# Shaping a nanobody against a bacterial GIY-YIG domain-containing protein

The target is a bacterial GIY-YIG domain-containing protein, possibly just one domain of it.

Target sequence: MSDWFCYLLRCADDTLYCGITNDLEKRLVAHNAGEGAKYTRGRTPVMLLYRENCVDKSAALKREIQIKRLPRAQKWLLCGISPQAVG

Starting nanobody: QVQLVESGGGSVQAGGSLRLSCAASGVTGKLMYMGWFRQAPGKQREFVAAIIWRDGSPYYADSVKGRFTITRDNAKNTMYLQMDSLKPEDTAVYYCNAEALPSPTRADMYWGQGTQVTVSS

A model of the two together, with the target as the first chain:
């Protein structure tokens, strides 16, 4: 297995952020410290909802594009959460 | 079930020190990090510090760098926040949090009840 992950975060405003990383623990703390991404900087705390291991960085980047294109409801379903349960 | 219990809050004068503790119990998956957020009245909860559980790497908000030190005792599943050179703007409820990995694809985030820190001028 590679170290690369594609992941989804729940932001404090209940929006979802998709990213990739080769170190989830440090990336999560970076997001919460306001050093992760511009999008998440004003939306902390963030919570990891979903991660998947990818075969390499290229696969993680392709997967990120796929997930970002999903409607909000389908992003929640990927996390194992019914869109109706989120509201 | 994971429980986080904070202690060590209180009142001090500006320039003083406090040490917060957070003990984690019931952790059954991989503990990824522990950290501190704080919330002053009428403000959003903001990041203070965090520590990566596997290697002890610390992270700090700019507003507390050089004044606060986060450490861990891995054997006791306990995190500490040493707060020195305290200022009135540090007044807030401080919340311990943790994120753990109970399954291959999903994490859970846990919060303590909060401990009040009050810094008077």
């Amino acid at each position: 297995m590679s170290d690369w992950f594609c992941y989804l975060l729940r932001c404090a405003d209940d929006t979802l952020y998709c990213g990739i990383t080769n170190d989830l623990e440090k990336r999560l703390v970076a997001h919460n410290a306001g050093e992760g991404a511009k999008y998440t900087r004003g939306r902390t705390p963030v919570m990891l909802l979903y991660r998947e291991n990818c075969v390499d960085k290229s696969a993680a980047l392709k997967r990120e594009i796929q997930i970002k294109r999903l409607p909000r409801a389908q992003k929640w379903l990927l996390c194992g959460i019914s869109p109706q349960a989120v509201g | 079930q994971v429980q986080l219990v904070e202690s060590g809050g209180g009142s001090v004068q500006a320039g003083g020190s406090l040490r917060l503790s957070c003990a984690a119990s019931g952790v059954t998956g991989k503990l990824m990090y522990m950290g501190w957020f704080r919330q002053a009245p009428g403000k959003q909860r903001e990041f203070v510090a965090a520590i990566i559980w596997r290697d002890g790497s610390p992270y700090y908000a700019d507003s507390v760098k050089g004044r606060f030190t986060i450490t861990r005792d891995n054997a006791k599943n306990t995190m500490y926040l040493q707060m020195d050179s305290l200022k009135p703007e540090d007044t807030a409820v401080y919340y311990c949090n943790a994120e753990a990995l109970p399954s291959p694809t999903r994490a859970d985030m846990y919060w303590g009840q909060g401990t009040q820190v009050t810094v008077s001028s």

Numbering is sequential along each chain, with no antibody scheme. All structures and binding outcomes here are computer predictions, not measurements.

The nanobody's CDR1 and CDR2 loops lie against a target helix bearing Glu25, Lys26, Leu28, Val29 and Asn32. CDR3 runs along the target strand from Met47 to Arg51, while framework residues Phe37, Phe47 and Trp111 cover the area around target Asn32, Ala33 and Pro45.

Every replacement is in the nanobody. Each candidate is made from, and compared with, the best design so far, called the parent sequence.

## Candidate 1

Problem: What is the verdict on proline 104 to glutamate?

Solution: Neutral, by prediction. This CDR3 position hydrogen-bonds to target Arg51 through its backbone, which glutamate does equally well. The new acid forms no salt bridge, and the parent sequence stays.

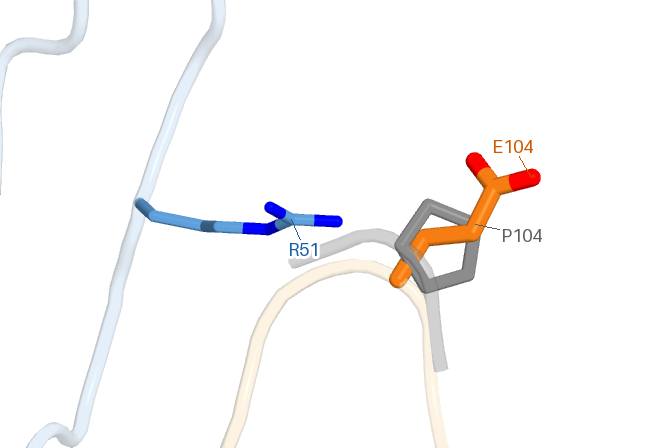
Proline 104 to glutamate beside Arg51, with the old side chain gray, the new one orange and target residues blue. Each close-up shows one of several predicted models, with close polar atoms joined by dashes; the text goes by what most predictions agree on, which may be fewer bonds.

## Candidate 2

Problem: Do tyrosine 33 to serine and isoleucine 52 to aspartate improve recognition of the target?

Solution: No, predicted recognition worsens sharply. In the parent, Tyr33 (CDR1) covers target Leu28 and Val29 and hydrogen-bonds to Asn32, while Ile52 (CDR2) rests on target Glu25, Lys26 and Val29. The candidate has no reliable placement, perhaps because small polar residues cover this helix poorly.

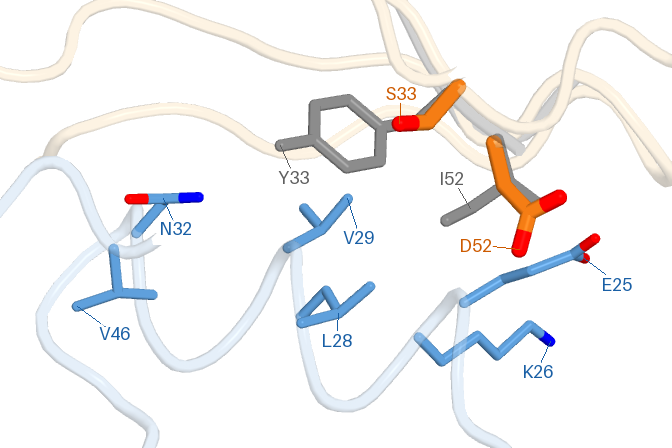
Tyrosine 33 to serine and isoleucine 52 to aspartate, overlaid on the parent's pose near target Glu25, Val29 and Asn32.

## Candidate 3

Problem: Would lysine 30 to arginine and tyrosine 59 to arginine disrupt binding?

Solution: No, they enhance predicted binding. Arg30 (CDR1) keeps lysine's salt bridge to target Glu25, though it nears the like-charged Arg51. Arg59 (CDR2) preserves tyrosine's contact with target Val29, reaches Ala30 and pairs with Glu35. Arginine's long stem and charged tip seem suited to that spot, but neither replacement can claim sole credit. This becomes the parent sequence.

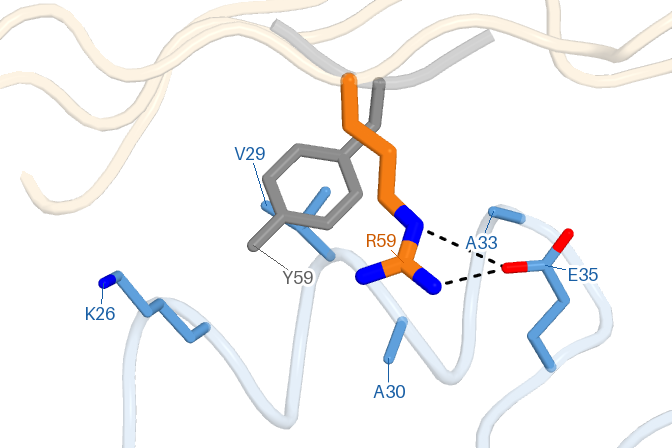
Tyrosine 59 to arginine with target Val29, Ala30 and Glu35.

## Candidate 4

Problem: How do tyrosine 33 to threonine and alanine 50 to isoleucine fare?

Solution: They are predicted to be highly detrimental. Thr33 keeps target Val29 but loses Leu28 and the bond to Asn32. Ile50 (CDR2) touches Val29, as alanine did. Nanobody Met32 and Phe37 also lose contacts, so the redistributed bulk may unsettle the fit.

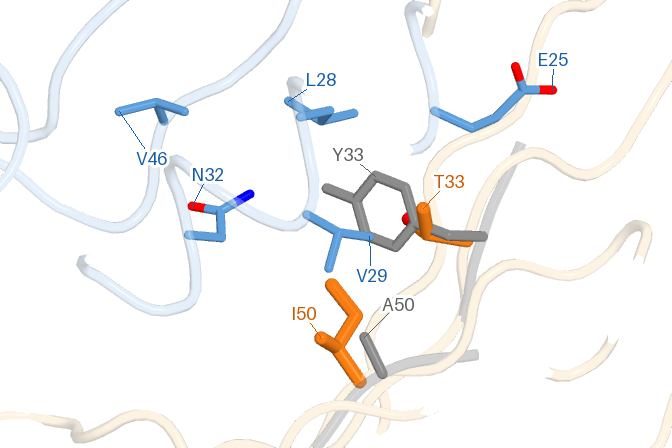
Tyrosine 33 to threonine and alanine 50 to isoleucine near target Leu28, Val29 and Asn32.

## Candidate 5

Problem: Do arginine 59 to phenylalanine and proline 104 to tryptophan confer better recognition?

Solution: No, recognition is expected to worsen. Phe59 lies against target Lys26 and Val29 but cannot pair with Glu35. Trp104 only grazes target Arg51, and the backbone bonds to it from positions 104 and 105 disappear. Either change could be responsible.

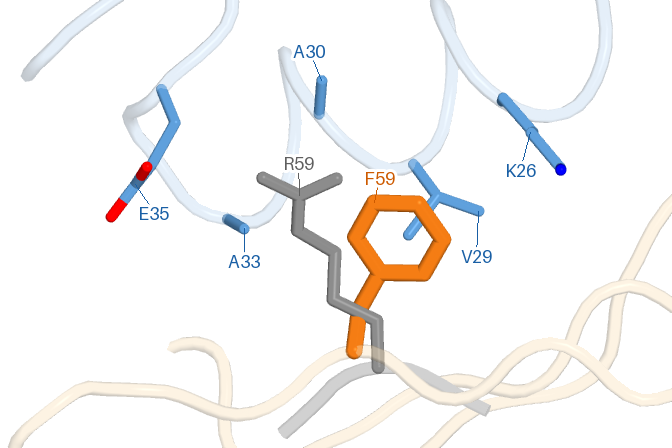
Arginine 59 to phenylalanine with target Lys26, Val29 and Glu35.

## Candidate 6

Problem: Would alanine 107 to glycine and aspartate 108 to lysine disturb binding?

Solution: No, modelled binding improves. In CDR3, Gly107 trades alanine's packing against target Leu48 for a hydrogen bond between their backbones, possibly helped by glycine's flexibility. Asp108 only brushed target Met47, and Lys108 has no lasting contact, though its charge could matter indirectly. Both replacements enter the parent sequence.

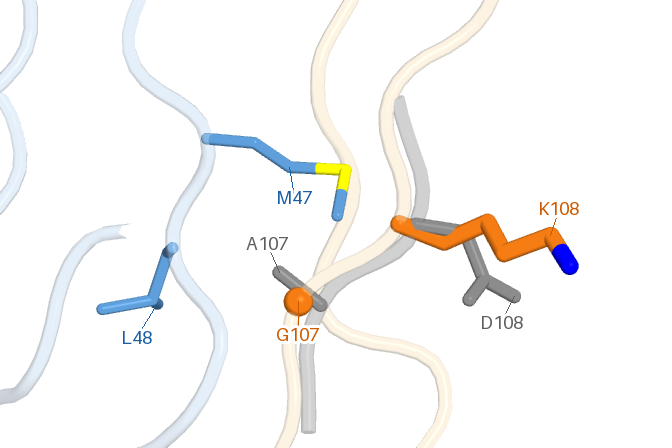
Alanine 107 to glycine and aspartate 108 to lysine beside target Met47 and Leu48.

## Candidate 7

Problem: What is the verdict on leucine 101 to lysine?

Solution: Strongly detrimental in the prediction. Leu101 (CDR3) leans against target Arg51, whereas lysine brings a positive charge close to it. Repulsion is the likely cause, and nanobody Thr105 also loses contact with target Tyr50.

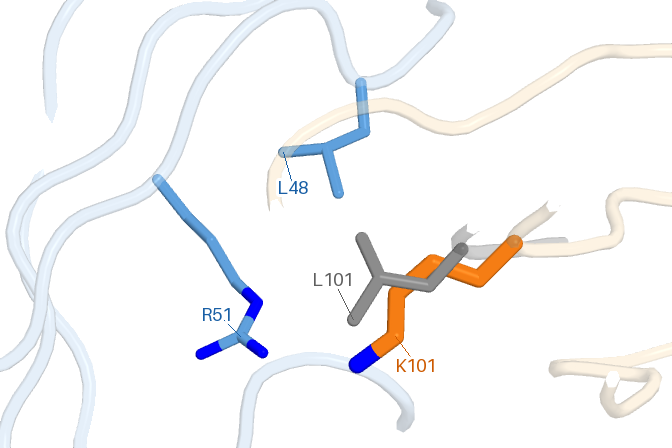
Leucine 101 to lysine near target Leu48 and Arg51.

## Candidate 8

Problem: Do tyrosine 33 to arginine and glycine 107 to leucine improve recognition?

Solution: No, predicted recognition falls steeply. The parent's Tyr33 sits on the target helix and its Gly107 bonds to the strand, but the candidate finds no convincing arrangement. A charge beside target Leu28 and Val29 may be unwelcome, though Leu107 could contribute.

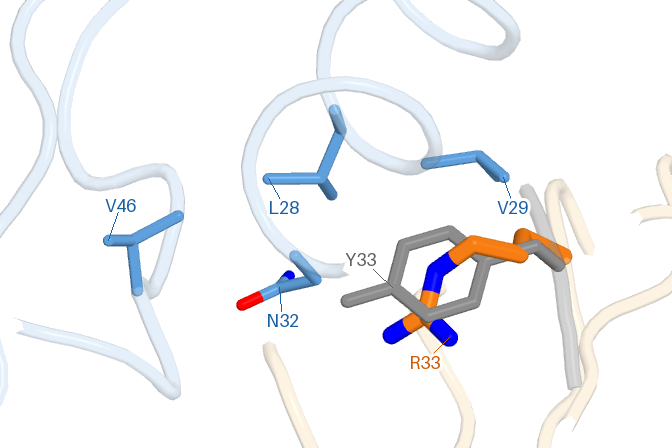
Tyrosine 33 to arginine near target Leu28, Val29 and Asn32.

## Candidate 9

Problem: Would tyrosine 33 to lysine disrupt binding?

Solution: Yes, predicted binding is severely disrupted. This replacement alone leaves the complex without a dependable pose. The hydrophobic patch that tyrosine covers, target Leu28 and Val29, probably cannot accommodate a buried charge.

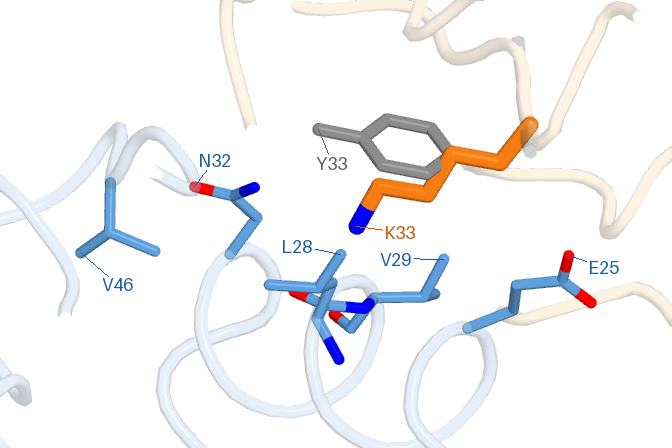
Tyrosine 33 to lysine, overlaid on the parent's pose near target Leu28, Val29 and Asn32.

## Candidate 10

Problem: How does methionine 32 to phenylalanine fare?

Solution: It is computed to be detrimental. In the parent, Met32 (CDR1) spans target Glu25 and Leu28 on the helix and Leu48 on the strand. Phenylalanine keeps the helix contacts but exchanges Leu48 for Leu24. A flexible chain may fill this junction better than a rigid ring.

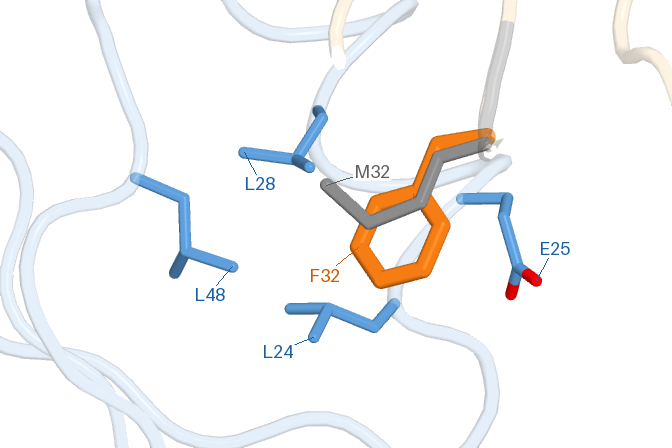
Methionine 32 to phenylalanine among target Leu24, Glu25, Leu28 and Leu48.

## Candidate 11

Problem: Does glutamate 99 to lysine confer improved recognition?

Solution: No, predicted recognition is far poorer. Glu99 (CDR3) touches target Leu48 and hydrogen-bonds to its backbone. With lysine, no trustworthy pose emerges, plausibly because its charged amine cannot accept that bond.

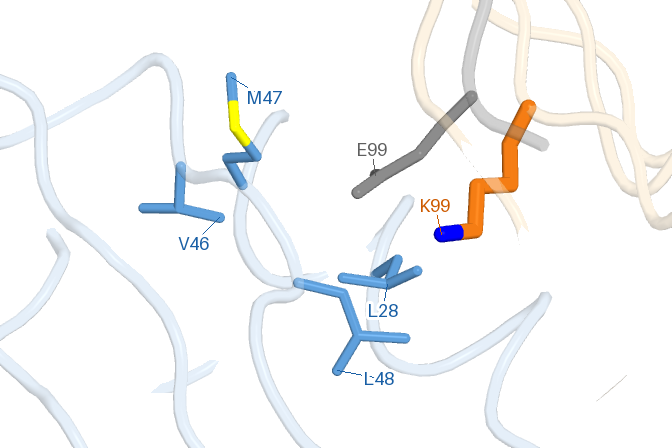
Glutamate 99 to lysine near target Val46, Met47 and Leu48.

## Candidate 12

Problem: Would threonine 105 to lysine and glycine 107 to serine disrupt binding?

Solution: Yes, binding is expected to weaken. Thr105 (CDR3) rests on target Tyr50 and pairs with the backbone of Arg51, while lysine merely skims the strand. Ser107 still bonds to target Leu48, but nanobody Met32, Glu99 and Leu101 lose packing, suggesting a looser fit along the strand.

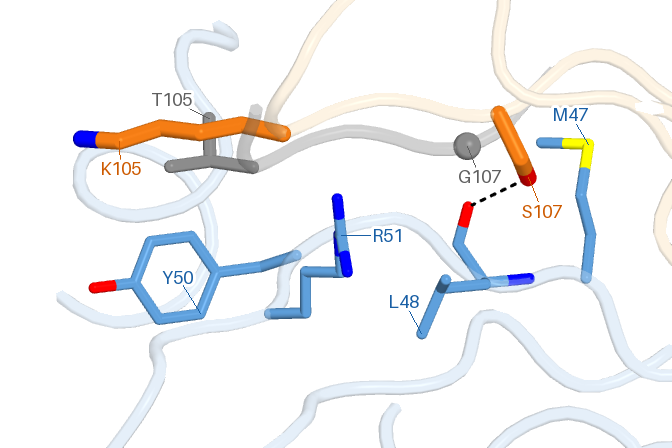
Threonine 105 to lysine and glycine 107 to serine along target Leu48, Tyr50 and Arg51.

## Candidate 13

Problem: What is the verdict on tyrosine 33 to threonine with glycine 107 to alanine?

Solution: Neutral in the model, so the parent sequence stays. Thr33 touches target Glu25 and Val29, giving up Leu28 and Asn32. Ala107 contacts target Leu48 and bonds to the backbone of Leu49, while nanobody Arg106 reaches the backbone of target Leu78. These gains may offset the losses. Tyrosine is evidently replaceable in some settings, which casts suspicion on Ile50 in candidate 4.

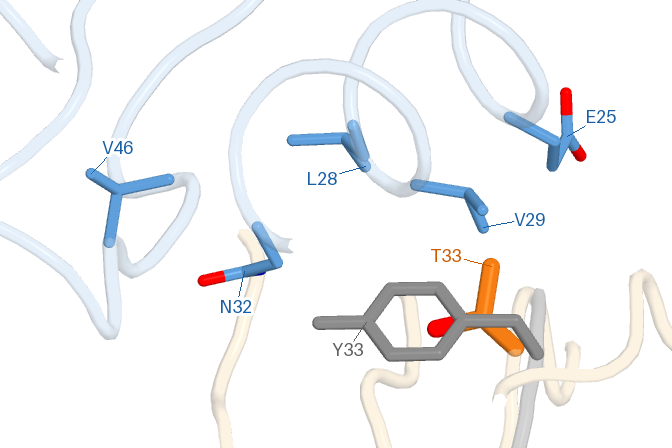
Tyrosine 33 to threonine near target Glu25, Leu28, Val29 and Asn32.

## Candidate 14

Problem: Does glutamate 99 to glutamine improve recognition?

Solution: Yes, predicted recognition improves. Gln99 keeps the bond to target Leu48's backbone, adds one to Val46's, and nestles against Leu28 and Met47. An uncharged amide can both donate and accept hydrogen bonds, which probably suits this hydrophobic setting. Nanobody Gly107 now pairs with target Leu49 instead of Leu48. This becomes the parent sequence.

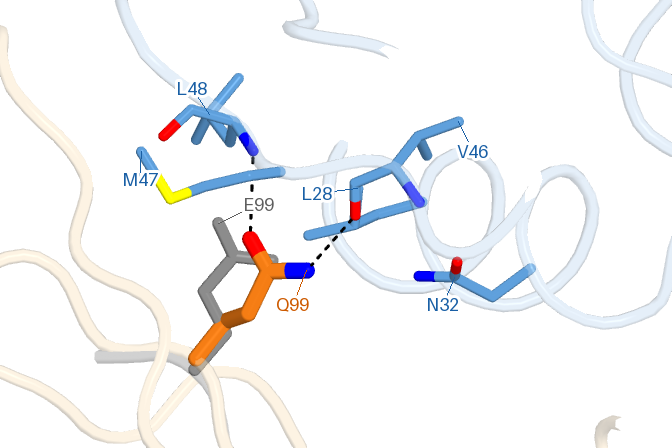
Glutamate 99 to glutamine with target Leu28, Val46, Met47 and Leu48.

## Candidate 15

Problem: Would arginine 59 to isoleucine disrupt binding?

Solution: No, predicted binding looks undisturbed. Ile59 loses target Ala30 and the Glu35 salt bridge but keeps Val29, which nanobody Phe47 and Ile52 now also touch. Extra packing apparently can stand in for the charge pair. The parent keeps arginine.

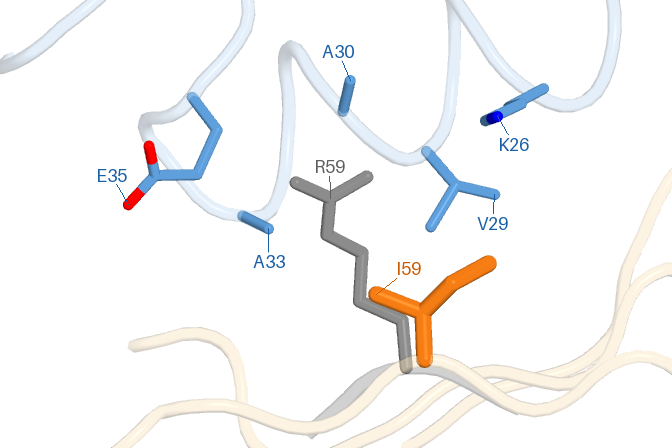
Arginine 59 to isoleucine with target Val29, Ala30 and Glu35.

## Candidate 16

Problem: How do alanine 50 to glycine and glycine 107 to arginine fare?

Solution: They are predicted to be very detrimental. Gly50 loses hold of target Val29. Arg107 gives up the backbone bond to target Leu49, instead lying against it and bonding to Cys79's backbone. Nanobody Pro104 and Thr105 lose their bonds to target Arg51, suggesting that CDR3 is displaced.

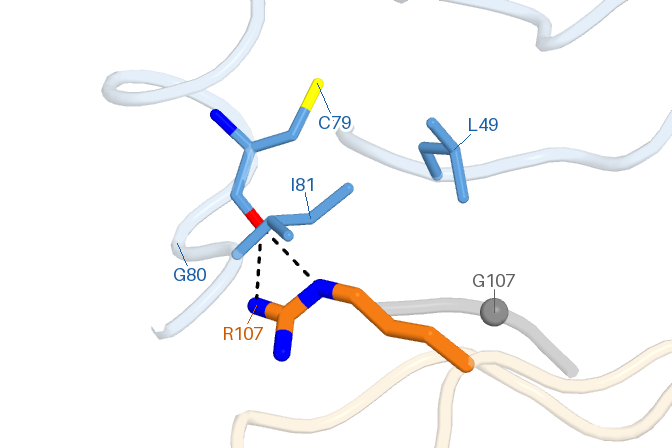
Glycine 107 to arginine near target Leu49 and Cys79, with the parent overlaid on the new pose.

## Candidate 17

Problem: Do arginine 59 to aspartate and glutamine 99 to leucine confer better recognition?

Solution: No, modelled recognition worsens greatly. Asp59 still touches target Val29 but faces Glu35 with a like charge. Leu99 contacts target Leu28 and Leu48, yet its side chain cannot make glutamine's hydrogen bonds. Both changes plausibly cost something.

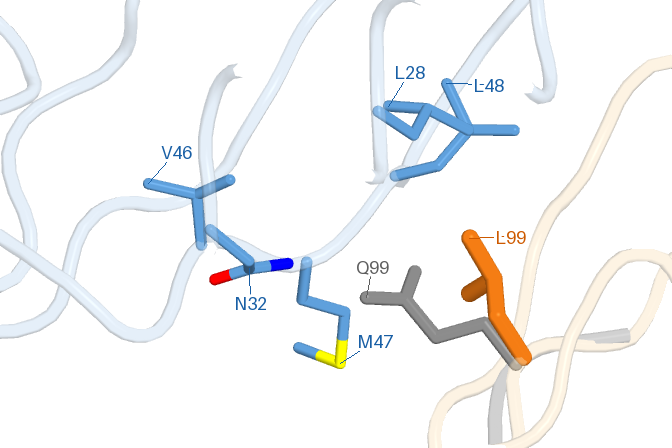
Glutamine 99 to leucine near target Leu28, Val46 and Leu48.

## Candidate 18

Problem: Would alanine 50 to glycine and threonine 105 to serine disrupt binding?

Solution: Yes, predicted binding weakens. Ser105 preserves threonine's contacts with target Tyr50 and Arg51, whereas Gly50 again lets go of Val29. The missing alanine methyl is the likelier cause, although it is not tested alone.

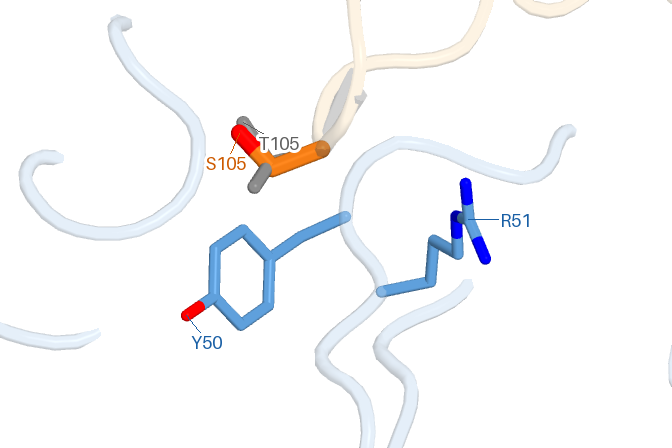
Threonine 105 to serine beside target Tyr50 and Arg51.

## Candidate 19

Problem: What is the verdict on leucine 101 to glutamine with glycine 107 to phenylalanine?

Solution: Neutral, as computed. Gln101 scarcely reaches target Arg51, and nanobody Pro104 and Thr105 lose contacts. Phe107 replaces glycine's backbone bond with broad packing from target Leu48 to Arg51, which may compensate. The parent sequence stays.

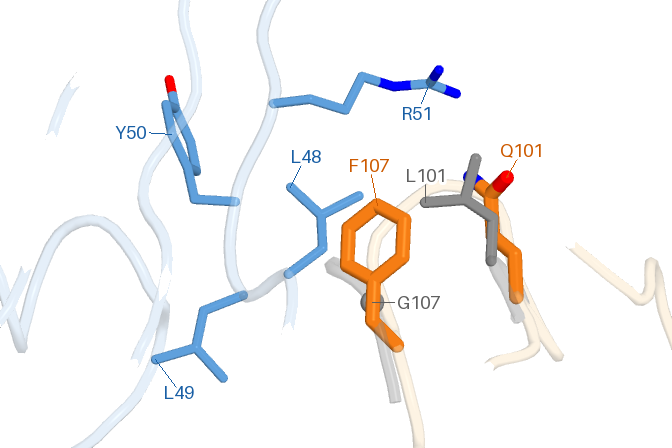
Leucine 101 to glutamine and glycine 107 to phenylalanine along target Leu48, Leu49, Tyr50 and Arg51.

## The resulting design

The best design is candidate 14, carrying Arg30, Arg59, Gln99, Gly107 and Lys108. Its interface is confidently modelled, and its predicted binding is far better than the starting design's.

Final sequence: QVQLVESGGGSVQAGGSLRLSCAASGVTGRLMYMGWFRQAPGKQREFVAAIIWRDGSPRYADSVKGRFTITRDNAKNTMYLQMDSLKPEDTAVYYCNAQALPSPTRGKMYWGQGTQVTVSS

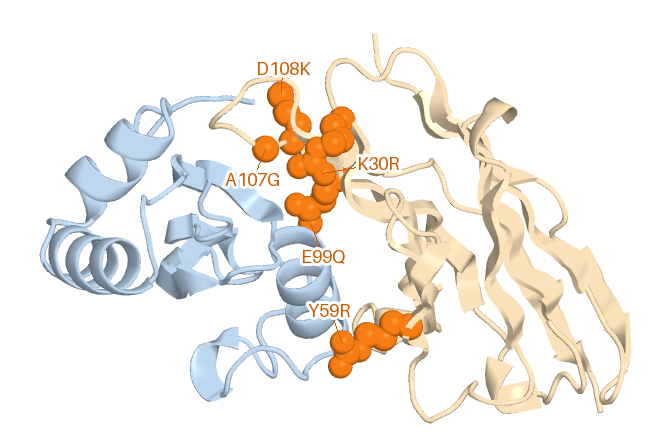
The whole final complex, with the target pale blue, the nanobody pale orange and side chains that differ from the start as orange spheres.

## What this target asks of a binder

On the target helix, the predictions favor uncharged cover for Leu28 and Val29: flexible methionine at nanobody position 32, tyrosine at 33 (threonine passes in one setting), alanine at 50 and isoleucine at 52. Around this patch, the best design's Arg30 and Arg54 pair with target Glu25, and Arg59 with Glu35, although isoleucine at 59 does about as well.

Along the target strand, they favor hydrogen bonds to the backbone. Glutamine at nanobody position 99 is the clearest single gain, supported by backbone pairing at 105 and 107 and by leucine at 101. Glycine serves well at 107, while alanine and phenylalanine are tolerated alongside other changes.

The predictions argue against lysine at 33, 99 or 101 and phenylalanine at 32. Evidence from paired replacements also cautions against resizing Ala50, placing an acid at 52 or 59, and making changes that pull CDR3 off the strand without supplying new contacts.